Shaping a nanobody against a YqcC-like domain

A protein surface that mixes oily and charged side chains poses a double problem: a binder must cover the nonpolar groups without stranding a charge away from water. The site considered here, on a YqcC-like domain-containing protein from Marinomonas, was of this kind. Its helices and loops presented aromatic and aliphatic residues beside an arginine and an aspartate.

Target sequence: MVVDIKRYHDLADLVLDLEVLMRESGAWECPVPTDEALQSTIPFAADSMAFNQWIRYIMVPRFKVIIEDGGVLPHSSNIADYASEANLEISQEGQRKIVHCIRMIDQLLNQRMS

Starting nanobody sequence: QVQLQESGGGLVQAGESLRLSCAASGGTSSVYAMGWFRQAPGKEREFVASIDLKLPRKYAMDFVKGRFTISRDNSKNTLYLQMNSLKPEDTAVYYCAADRVGLHPGIEDEYDYWGQGTQVTVSS

This is the structural model for those sequences.
């Protein structure tokens, strides 16, 4: 099976864009979660950390590992729905941009390969 | 693609220990987390524990912390669940599962591959 290098490049670009948007909005500035919080079994670790902590310390590192490994990308992703309702304590414009970027990541991962 | 085969279930007395194994084959390089779920009669399947295959993280529900230990054989694609101090309420079918993303370790819908299950029965 031929690896689609473009999908990996597009994902890497979107993950970088997400980090930039979070830095611009101030959402990137958040404390490192505790070791206990990093072991949460609740979706998005919602019982133990803020959503911007989950993005910075869980989501972004995981996607970077997948990209670096050249591993099989997931066939489904549904992060943007949670992101649209999360309290990021930033401007509405900042949150809208972050949610849009996450939706583009979801769409990229949900795209069927032919 | 990925195939999972559980073993090690059986009948034990309360307070005893049991070690479950899950052998994984077929394209396992694309799996980022593996874990155990269980389903008691008349109940929904519930998350027990999982291990991240790339990061030094393990996850376990509170009801099994201190009693169950999840581990992996580095030389084989084999996942273990060491179950100590077993209680009758641990009686269930135990399923091995594998997750291609590893973002939500306790969420059943995130797991793409499943074994057939192995029965664990704990008598008082």
């Amino acid at each position: 099976m031929v690896v689609d290098i473009k999908r990996y490049h597009d994902l890497a670009d979107l993950v970088l864009d997400l980090e930039v948007l979070m830095r611009e909005s101030g959402a990137w500035e958040c404390p490192v979660p505790t070791d206990e919080a990093l072991q949460s079994t609740i979706p998005f670790a919602a019982d133990s950390m803020a959503f911007n902590q989950w993005i910075r310390y869980i989501m972004v590192p995981r996607f970077k590992v997948i990209i670096e490994d050249g591993g099989v990308l997931p066939h489904s992703s549904n992060i943007a729905d949670y992101a649209s309702e999360a309290n990021l304590e930033i401007s509405q414009e900042g949150q809208r941009k972050i949610v849009h970027c996450i939706r583009m990541i979801d769409q990229l991962l949900n795209q069927r390969m032919s | 693609q990925v195939q999972l085969q559980e073993s090690g279930g059986g009948l034990v007395q309360a307070g005893e220990s049991l070690r479950l194994s899950c052998a994984a084959s077929g394209g396992t390089s694309s799996v980022y987390a593996m874990g155990w779920f269980r389903q008691a009669p008349g109940k929904e399947r519930e998350f027990v524990a999982s291990i991240d295959l790339k990061l030094p993280r393990k996850y376990a529900m509170d009801f099994v912390k201190g009693r169950f230990t999840i581990s992996r054989d580095n030389s084989k694609n084999t996942l273990y669940l060491q179950m100590n101090s077993l209680k009758p309420e641990d009686t269930a079918v135990y399923y091995c599962a594998a997750d291609r993303v590893g973002l939500h370790p306790g969420i059943e819908d995130e797991y793409d591959y499943w074994g057939q299950g192995t029965q664990v029965t704990v008598s008082s």

All structures and binding outcomes described here were computed, and none was measured. Residues are numbered sequentially along each chain, not by an antibody scheme.

In the starting model, the binder's CDR3 loop laid Leu103 and His104 against the target's aromatic residues. From CDR2, Asp52 formed a salt bridge with target Arg62, and Lys54 formed another with target Asp69. CDR1 and the framework added further contacts. Each mutant carried one swap, made in the best design so far and judged against it.

The first swap was Arg57 to Gln in CDR2, where the arginine only grazed target Leu38, Tyr57 and Ile58. Predicted binding after this swap was reduced, and the starting design was retained. The mutant could not be placed on the target with confidence, and the arginine's faint contacts did not explain the loss.

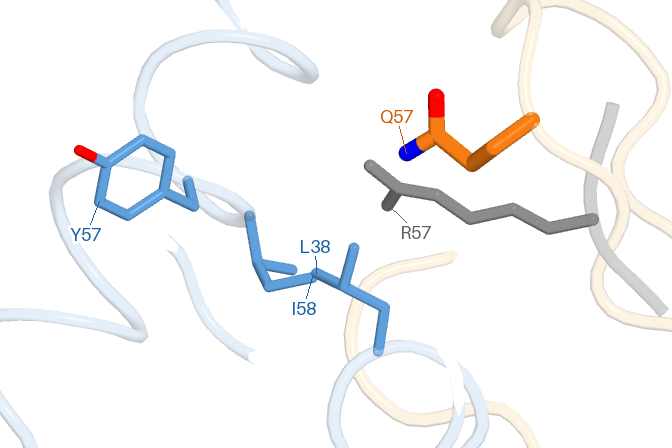
Arg57 to Gln, overlaid on the earlier pose near target Leu38, Tyr57 and Ile58, with the old side chain gray, the new one orange and target residues blue. Dashes in these pictures mark polar contacts in a single prediction; only those that persist from model to model count as bonds in the text.

The same lightly engaged side chain was removed altogether in Arg57 to Gly. Recognition of the target was expected to continue about unaltered, and the swap was not adopted. Glycine made no lasting contact, although binder Tyr32 gained a backbone hydrogen bond to target Arg62 and binder Leu55 settled against that residue. The Arg57 side chain thus seemed dispensable at this stage.

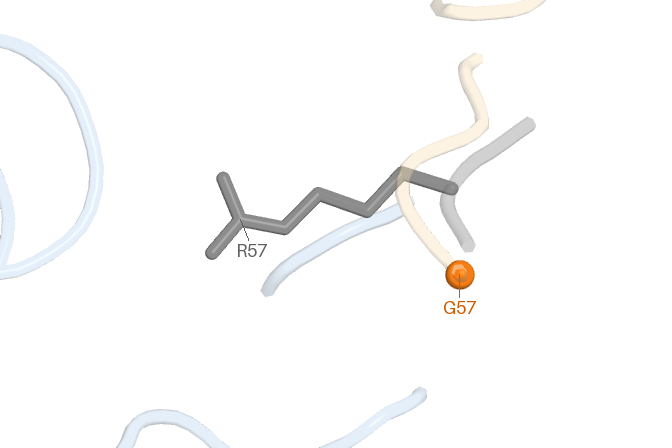
Arg57 to Gly, with the old binder laid onto the new pose.

Leu55 to Phe changed a CDR2 residue that only brushed target Arg62. When it was introduced, predicted binding was greatly improved, and this mutant became the best design so far. The phenyl ring lay against target Pro61 and Arg62. Its broad, flat face probably covered the proline ring and the arginine's hydrocarbon stem, which leucine had scarcely reached.

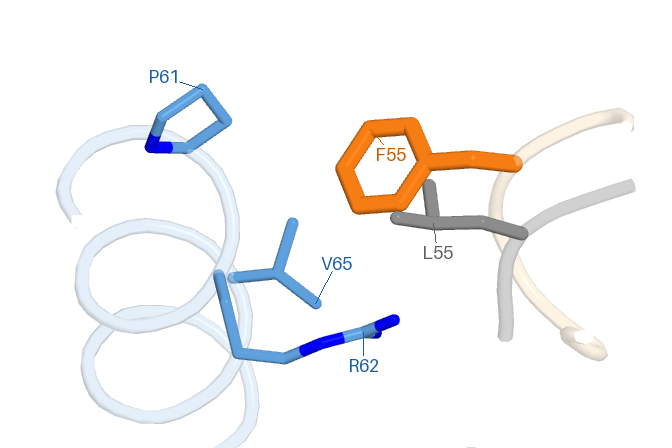
Leu55 to Phe, with target Pro61, Arg62 and Val65.

In CDR1, Tyr32 to Gln replaced a ring that touched target Arg62, Val65 and Ile66 and hydrogen-bonded to Asp69. Following this swap, the binder was predicted to bind more tightly, and Gln32 was carried forward with Phe55. Glutamine still lay against target Arg62 and Ile66, but its hydrogen bond went to Arg62. Binder Gly102 also gained a backbone hydrogen bond to that arginine, and Phe55 reached target Val65. The likely benefit was a fuller set of partners for the arginine, which can donate several hydrogen bonds.

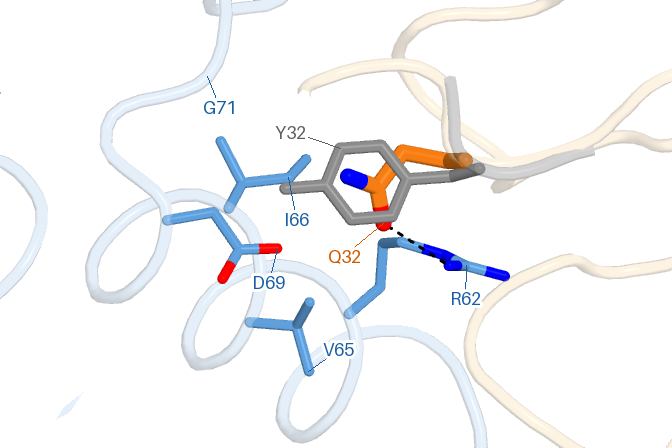
Tyr32 to Gln, with target Arg62, Val65, Ile66 and Asp69.

Binder Arg57 now rested on target Leu38, near the like charge of target Arg62, and the next swap was Arg57 to Pro. Modelled binding fell sharply, so the swap was dropped. No reliable pose emerged. Proline restricts the backbone and lacks an amide hydrogen, so it may have distorted the loop carrying Asp52, Lys54 and Phe55.

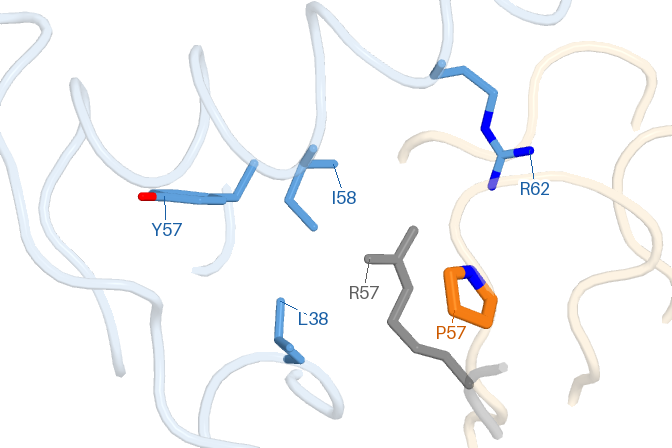
Arg57 to Pro, overlaid on the earlier pose, with target Leu38, Tyr57, Ile58 and Arg62.

Phe55 to Tyr added a hydroxyl to the ring covering target Pro61, Arg62 and Val65. Recognition was predicted to deteriorate severely, and phenylalanine stayed. Tyrosine kept only the contact with Arg62. A hydroxyl is costly to bury without a partner, and it plausibly pushed the ring off the nonpolar proline and valine.

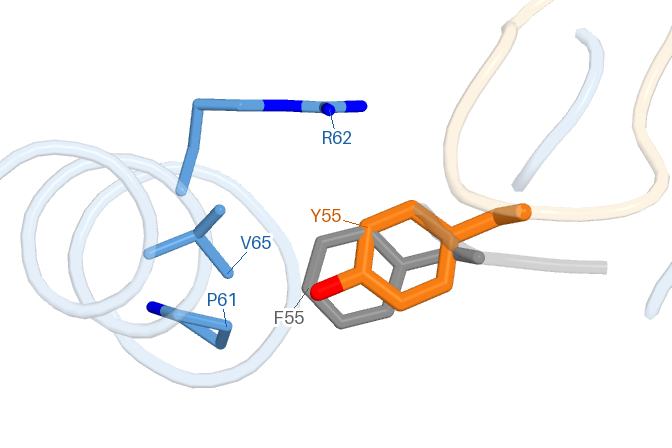
Phe55 to Tyr, with target Pro61, Arg62 and Val65.

In CDR3, Leu103 to Arg altered a residue nestled among target Trp54, Met59, Arg62 and Phe63. When it was introduced into the best design so far, computed binding was greatly weakened, and the mutant was set aside. The binder had no dependable placement, probably because a positive charge suited neither the hydrophobic pocket nor the target arginine beside it.

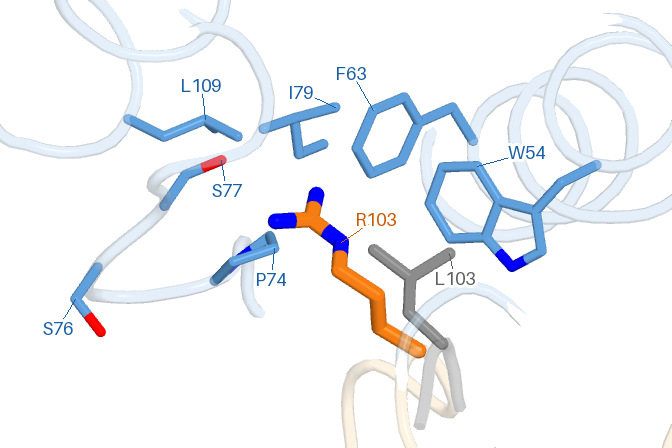
Leu103 to Arg, overlaid on the earlier pose, with target residues including Trp54, Phe63, Pro74 and Ile79.

Tyr59 to Val shortened a CDR2 side chain that leaned on target Gln39. This mutant was expected to bind about as tightly as the best design so far, which remained in place. Valine only skimmed target Leu38 and Gln39. Among other shifts, binder Arg57 gained a salt bridge with target Asp35 and binder Lys58 met target Ile58, while binder Gln32 lost target Ile66 and binder Met61 lost target Thr41. These gains and losses may have cancelled.

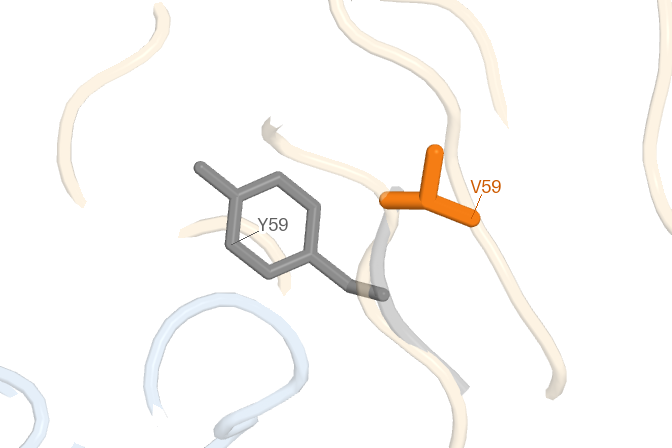
Tyr59 to Val, with the old binder laid onto the new pose.

Arg57 to Tyr put a neutral ring where arginine touched target Leu38 and approached target Arg62. Predicted binding after the swap was much reduced, and arginine was kept. The new tyrosine still touched Leu38 and the like-charge pairing was gone, so the contacts offered no explanation.

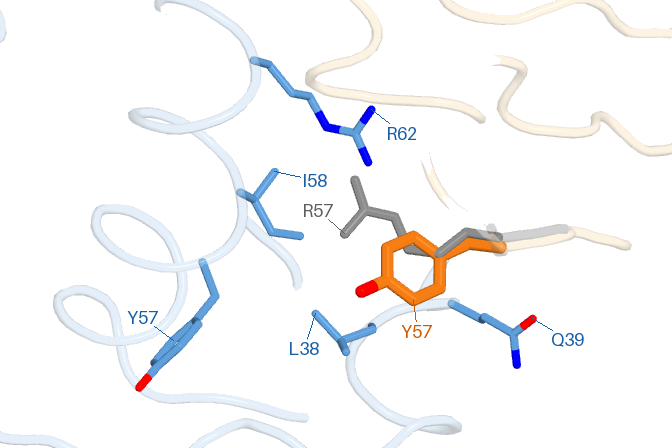
Binder Arg57 to Tyr, with target Leu38, Gln39, Tyr57, Ile58 and Arg62.

Arg57 to Val exchanged the same neighbor of target Leu38 for a short, branched residue. Recognition was expected to deteriorate greatly, and the swap was rejected. Valine lay against target Gln39 instead. Although some contacts formed elsewhere, binder Gln32 and the backbone of Val101 both lost their hydrogen bonds to target Arg62. The swap may therefore have shifted the binder enough to unsettle the network around that arginine.

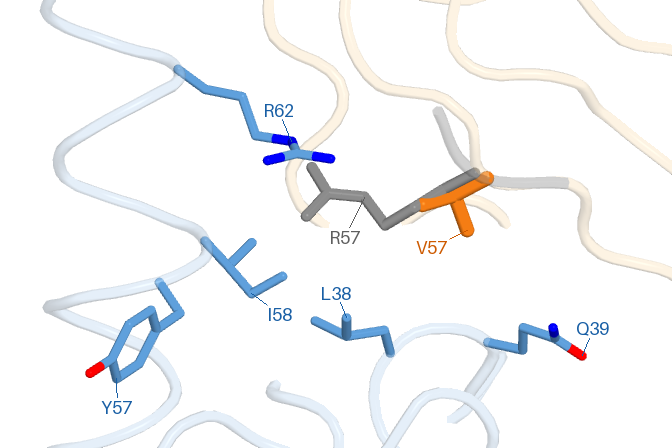
Arg57 to Val, with target Leu38, Gln39, Tyr57, Ile58 and Arg62.

Leu103 to Val trimmed the side chain lodged against target Trp54, Met59, Arg62 and Phe63. With this swap, modelled binding was weakened, so leucine remained. Valine touched only Arg62. It was suitably nonpolar but apparently too short to reach the aromatic walls of the pocket.

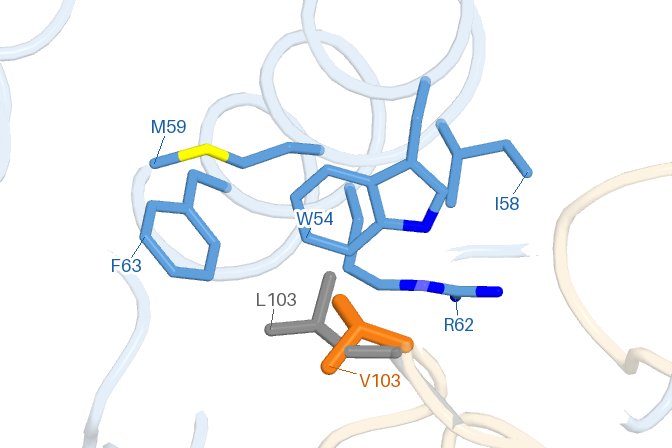
Leu103 to Val, with target Trp54, Ile58, Met59, Arg62 and Phe63.

His104 to Phe changed the adjacent CDR3 residue, which sat against target Pro43, Phe44 and Trp54 and hydrogen-bonded to the backbone of Phe44. Following the swap, the binder was predicted to hold the target more tightly, and Phe104 joined Gln32 and Phe55 in the best design so far. The new ring kept the same neighbors without the hydrogen bond. Binder Arg57 and the Lys58 backbone engaged target Gln39, binder Leu103 traded target Met59 for Ile58, and binder Phe47 left target Thr41. This nonpolar patch seemed to gain more from a hydrophobic ring than from the polar bond, though the shifts elsewhere may have contributed.

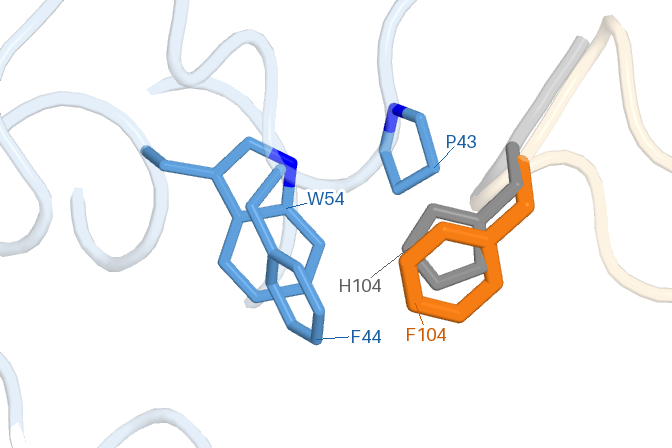
His104 to Phe, with target Pro43, Phe44 and Trp54.

Leu103 to Phe enlarged the residue that now contacted target Trp54, Ile58, Arg62 and Phe63. Computed binding after this swap was reduced, and it was not carried forward. The ring lost target Ile58 but kept the others and added Met59 and Ile79. Touching more residues did not mean a better fit, perhaps because the rigid ring crowded a space that suited leucine.

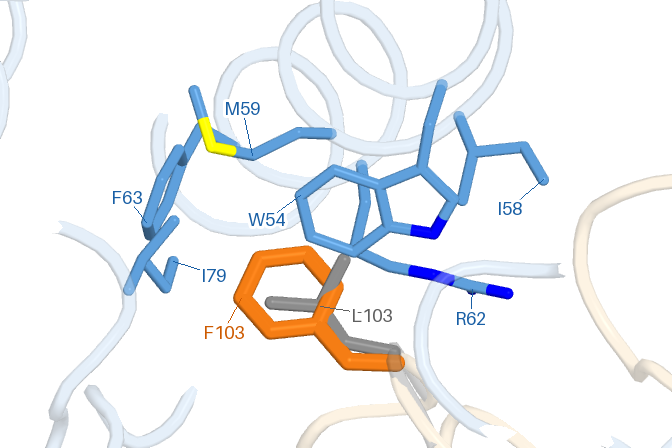
Leu103 to Phe, with target Trp54, Ile58, Met59, Arg62, Phe63 and Ile79.

Asp52 to Tyr replaced the CDR2 carboxylate paired with target Arg62. Recognition was predicted to deteriorate sharply, and aspartate was retained. The mutant's position on the target was uncertain. The likely cause was loss of the arginine's countercharge, possibly compounded by the bulk of the ring.

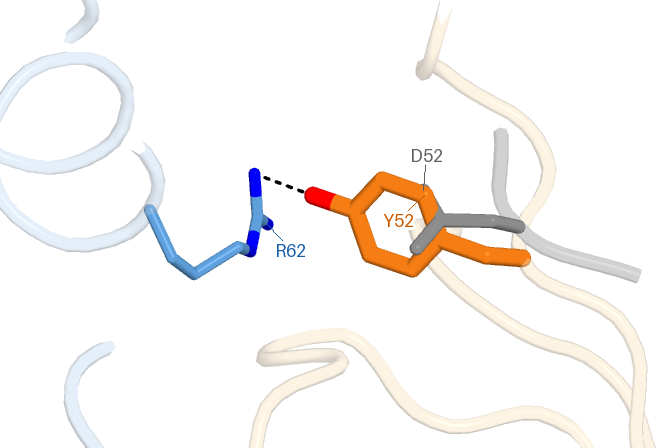
Asp52 to Tyr, with target Arg62.

Leu103 to Ser placed a small polar residue where leucine met target Trp54, Ile58, Arg62 and Phe63. When it was introduced, predicted binding was greatly weakened, and leucine again stayed. No convincing complex was obtained. Serine presumably left the pocket unfilled and lacked even the nonpolar surface of valine, consistent with its larger penalty.

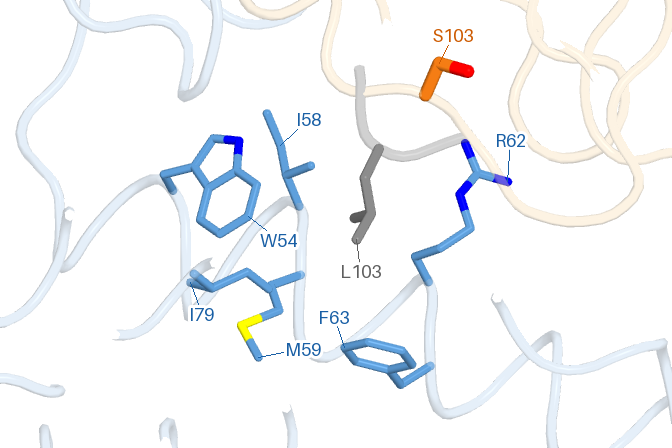
Leu103 to Ser, overlaid on the earlier pose, with target residues including Trp54, Ile58, Arg62 and Phe63.

Arg57 to Trp exchanged a residue that by now lay on target Leu38 and Gln39, still near target Arg62. Following this swap, the binder was expected to bind less tightly, and the best design so far stood. The indole touched target Leu38 and Ile58, and binder Tyr59 reached target Ser40 and Thr41, but the backbone of binder Lys58 lost its hydrogen bond to target Gln39. That loss may have mattered here, although it could not explain the earlier results at this position.

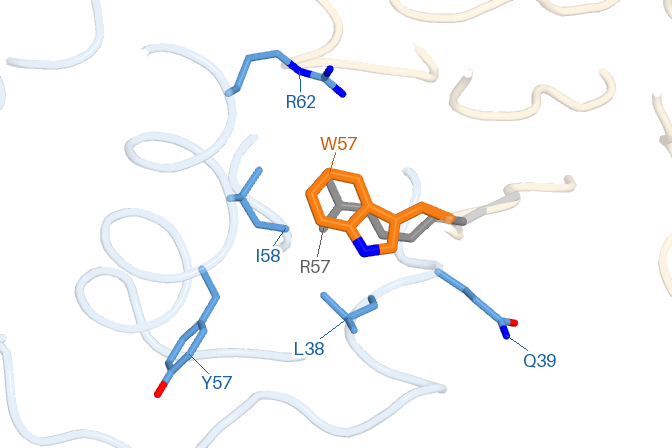
Arg57 to Trp, with target Leu38, Gln39, Tyr57, Ile58 and Arg62.

Lys54 to Asp reversed the charge of a CDR2 residue that rested on target Val65 and paired with target Asp69. Modelled binding was reduced, so lysine was kept. The aspartate still touched Val65 and formed a salt bridge with target Arg62, but it lay close to the negative Asp69. Binder Gly102 also lost its hydrogen bond to target Arg62, and Gln32 slipped off target Ile66. The new bridge probably failed to repay the repulsion and the lost contacts.

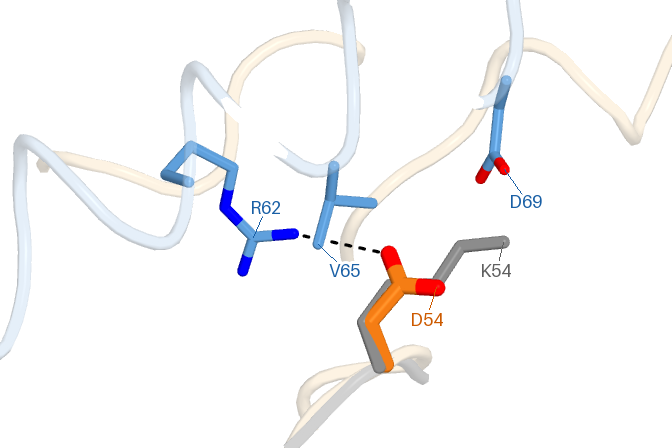
Lys54 to Asp, with target Arg62, Val65 and Asp69.

Asp52 to Trp put an indole in place of the salt-bridge partner of target Arg62. Recognition was computed to deteriorate greatly, and the swap was discarded. As with tyrosine, no trustworthy pose resulted. Both swaps removed a charge and added bulk, so these two likely causes could not be separated.

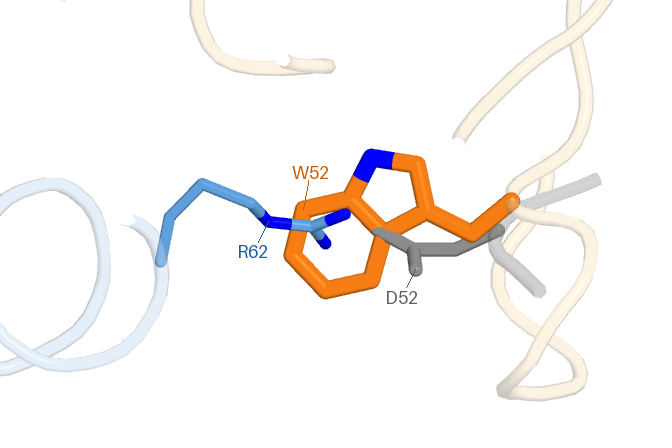
Asp52 to Trp, with target Arg62.

The best design overall combined Tyr32 to Gln, Leu55 to Phe and His104 to Phe. It was predicted to bind far better than the starting nanobody, and its interface was modelled with confidence.

Final sequence: QVQLQESGGGLVQAGESLRLSCAASGGTSSVQAMGWFRQAPGKEREFVASIDLKFPRKYAMDFVKGRFTISRDNSKNTLYLQMNSLKPEDTAVYYCAADRVGLFPGIEDEYDYWGQGTQVTVSS

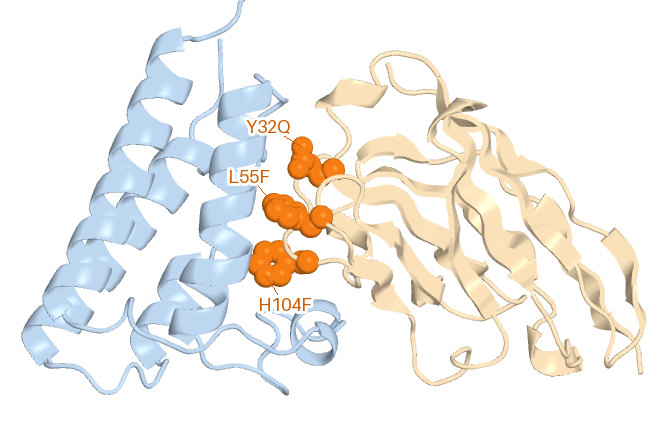
The final complex, with the target pale blue, the binder pale orange and the changed side chains Gln32, Phe55 and Phe104 as orange spheres.

Taken together, the predictions favored a binder that surrounded target Arg62 with polar partners and covered the nonpolar surface nearby. On the binder, this meant a small acidic residue at 52, a glutamine at 32 and backbone hydrogen bonds from Val101 and Gly102, with a positive Lys54 facing target Asp69. The preferred nonpolar residues were Phe55 over target Pro61, Arg62 and Val65, Phe104 against target Pro43, Phe44 and Trp54, and a medium-sized aliphatic Leu103 in the pocket lined by target Trp54 and Phe63.

The predictions disfavored bulky aromatics at binder position 52, an acid at 54, a ring hydroxyl at 55, and shorter, larger, polar or charged residues at 103. Position 59 tolerated valine. Position 57 was best left as arginine despite its modest contacts and the like charge nearby: only glycine, tried in the starting design, matched it in predicted binding.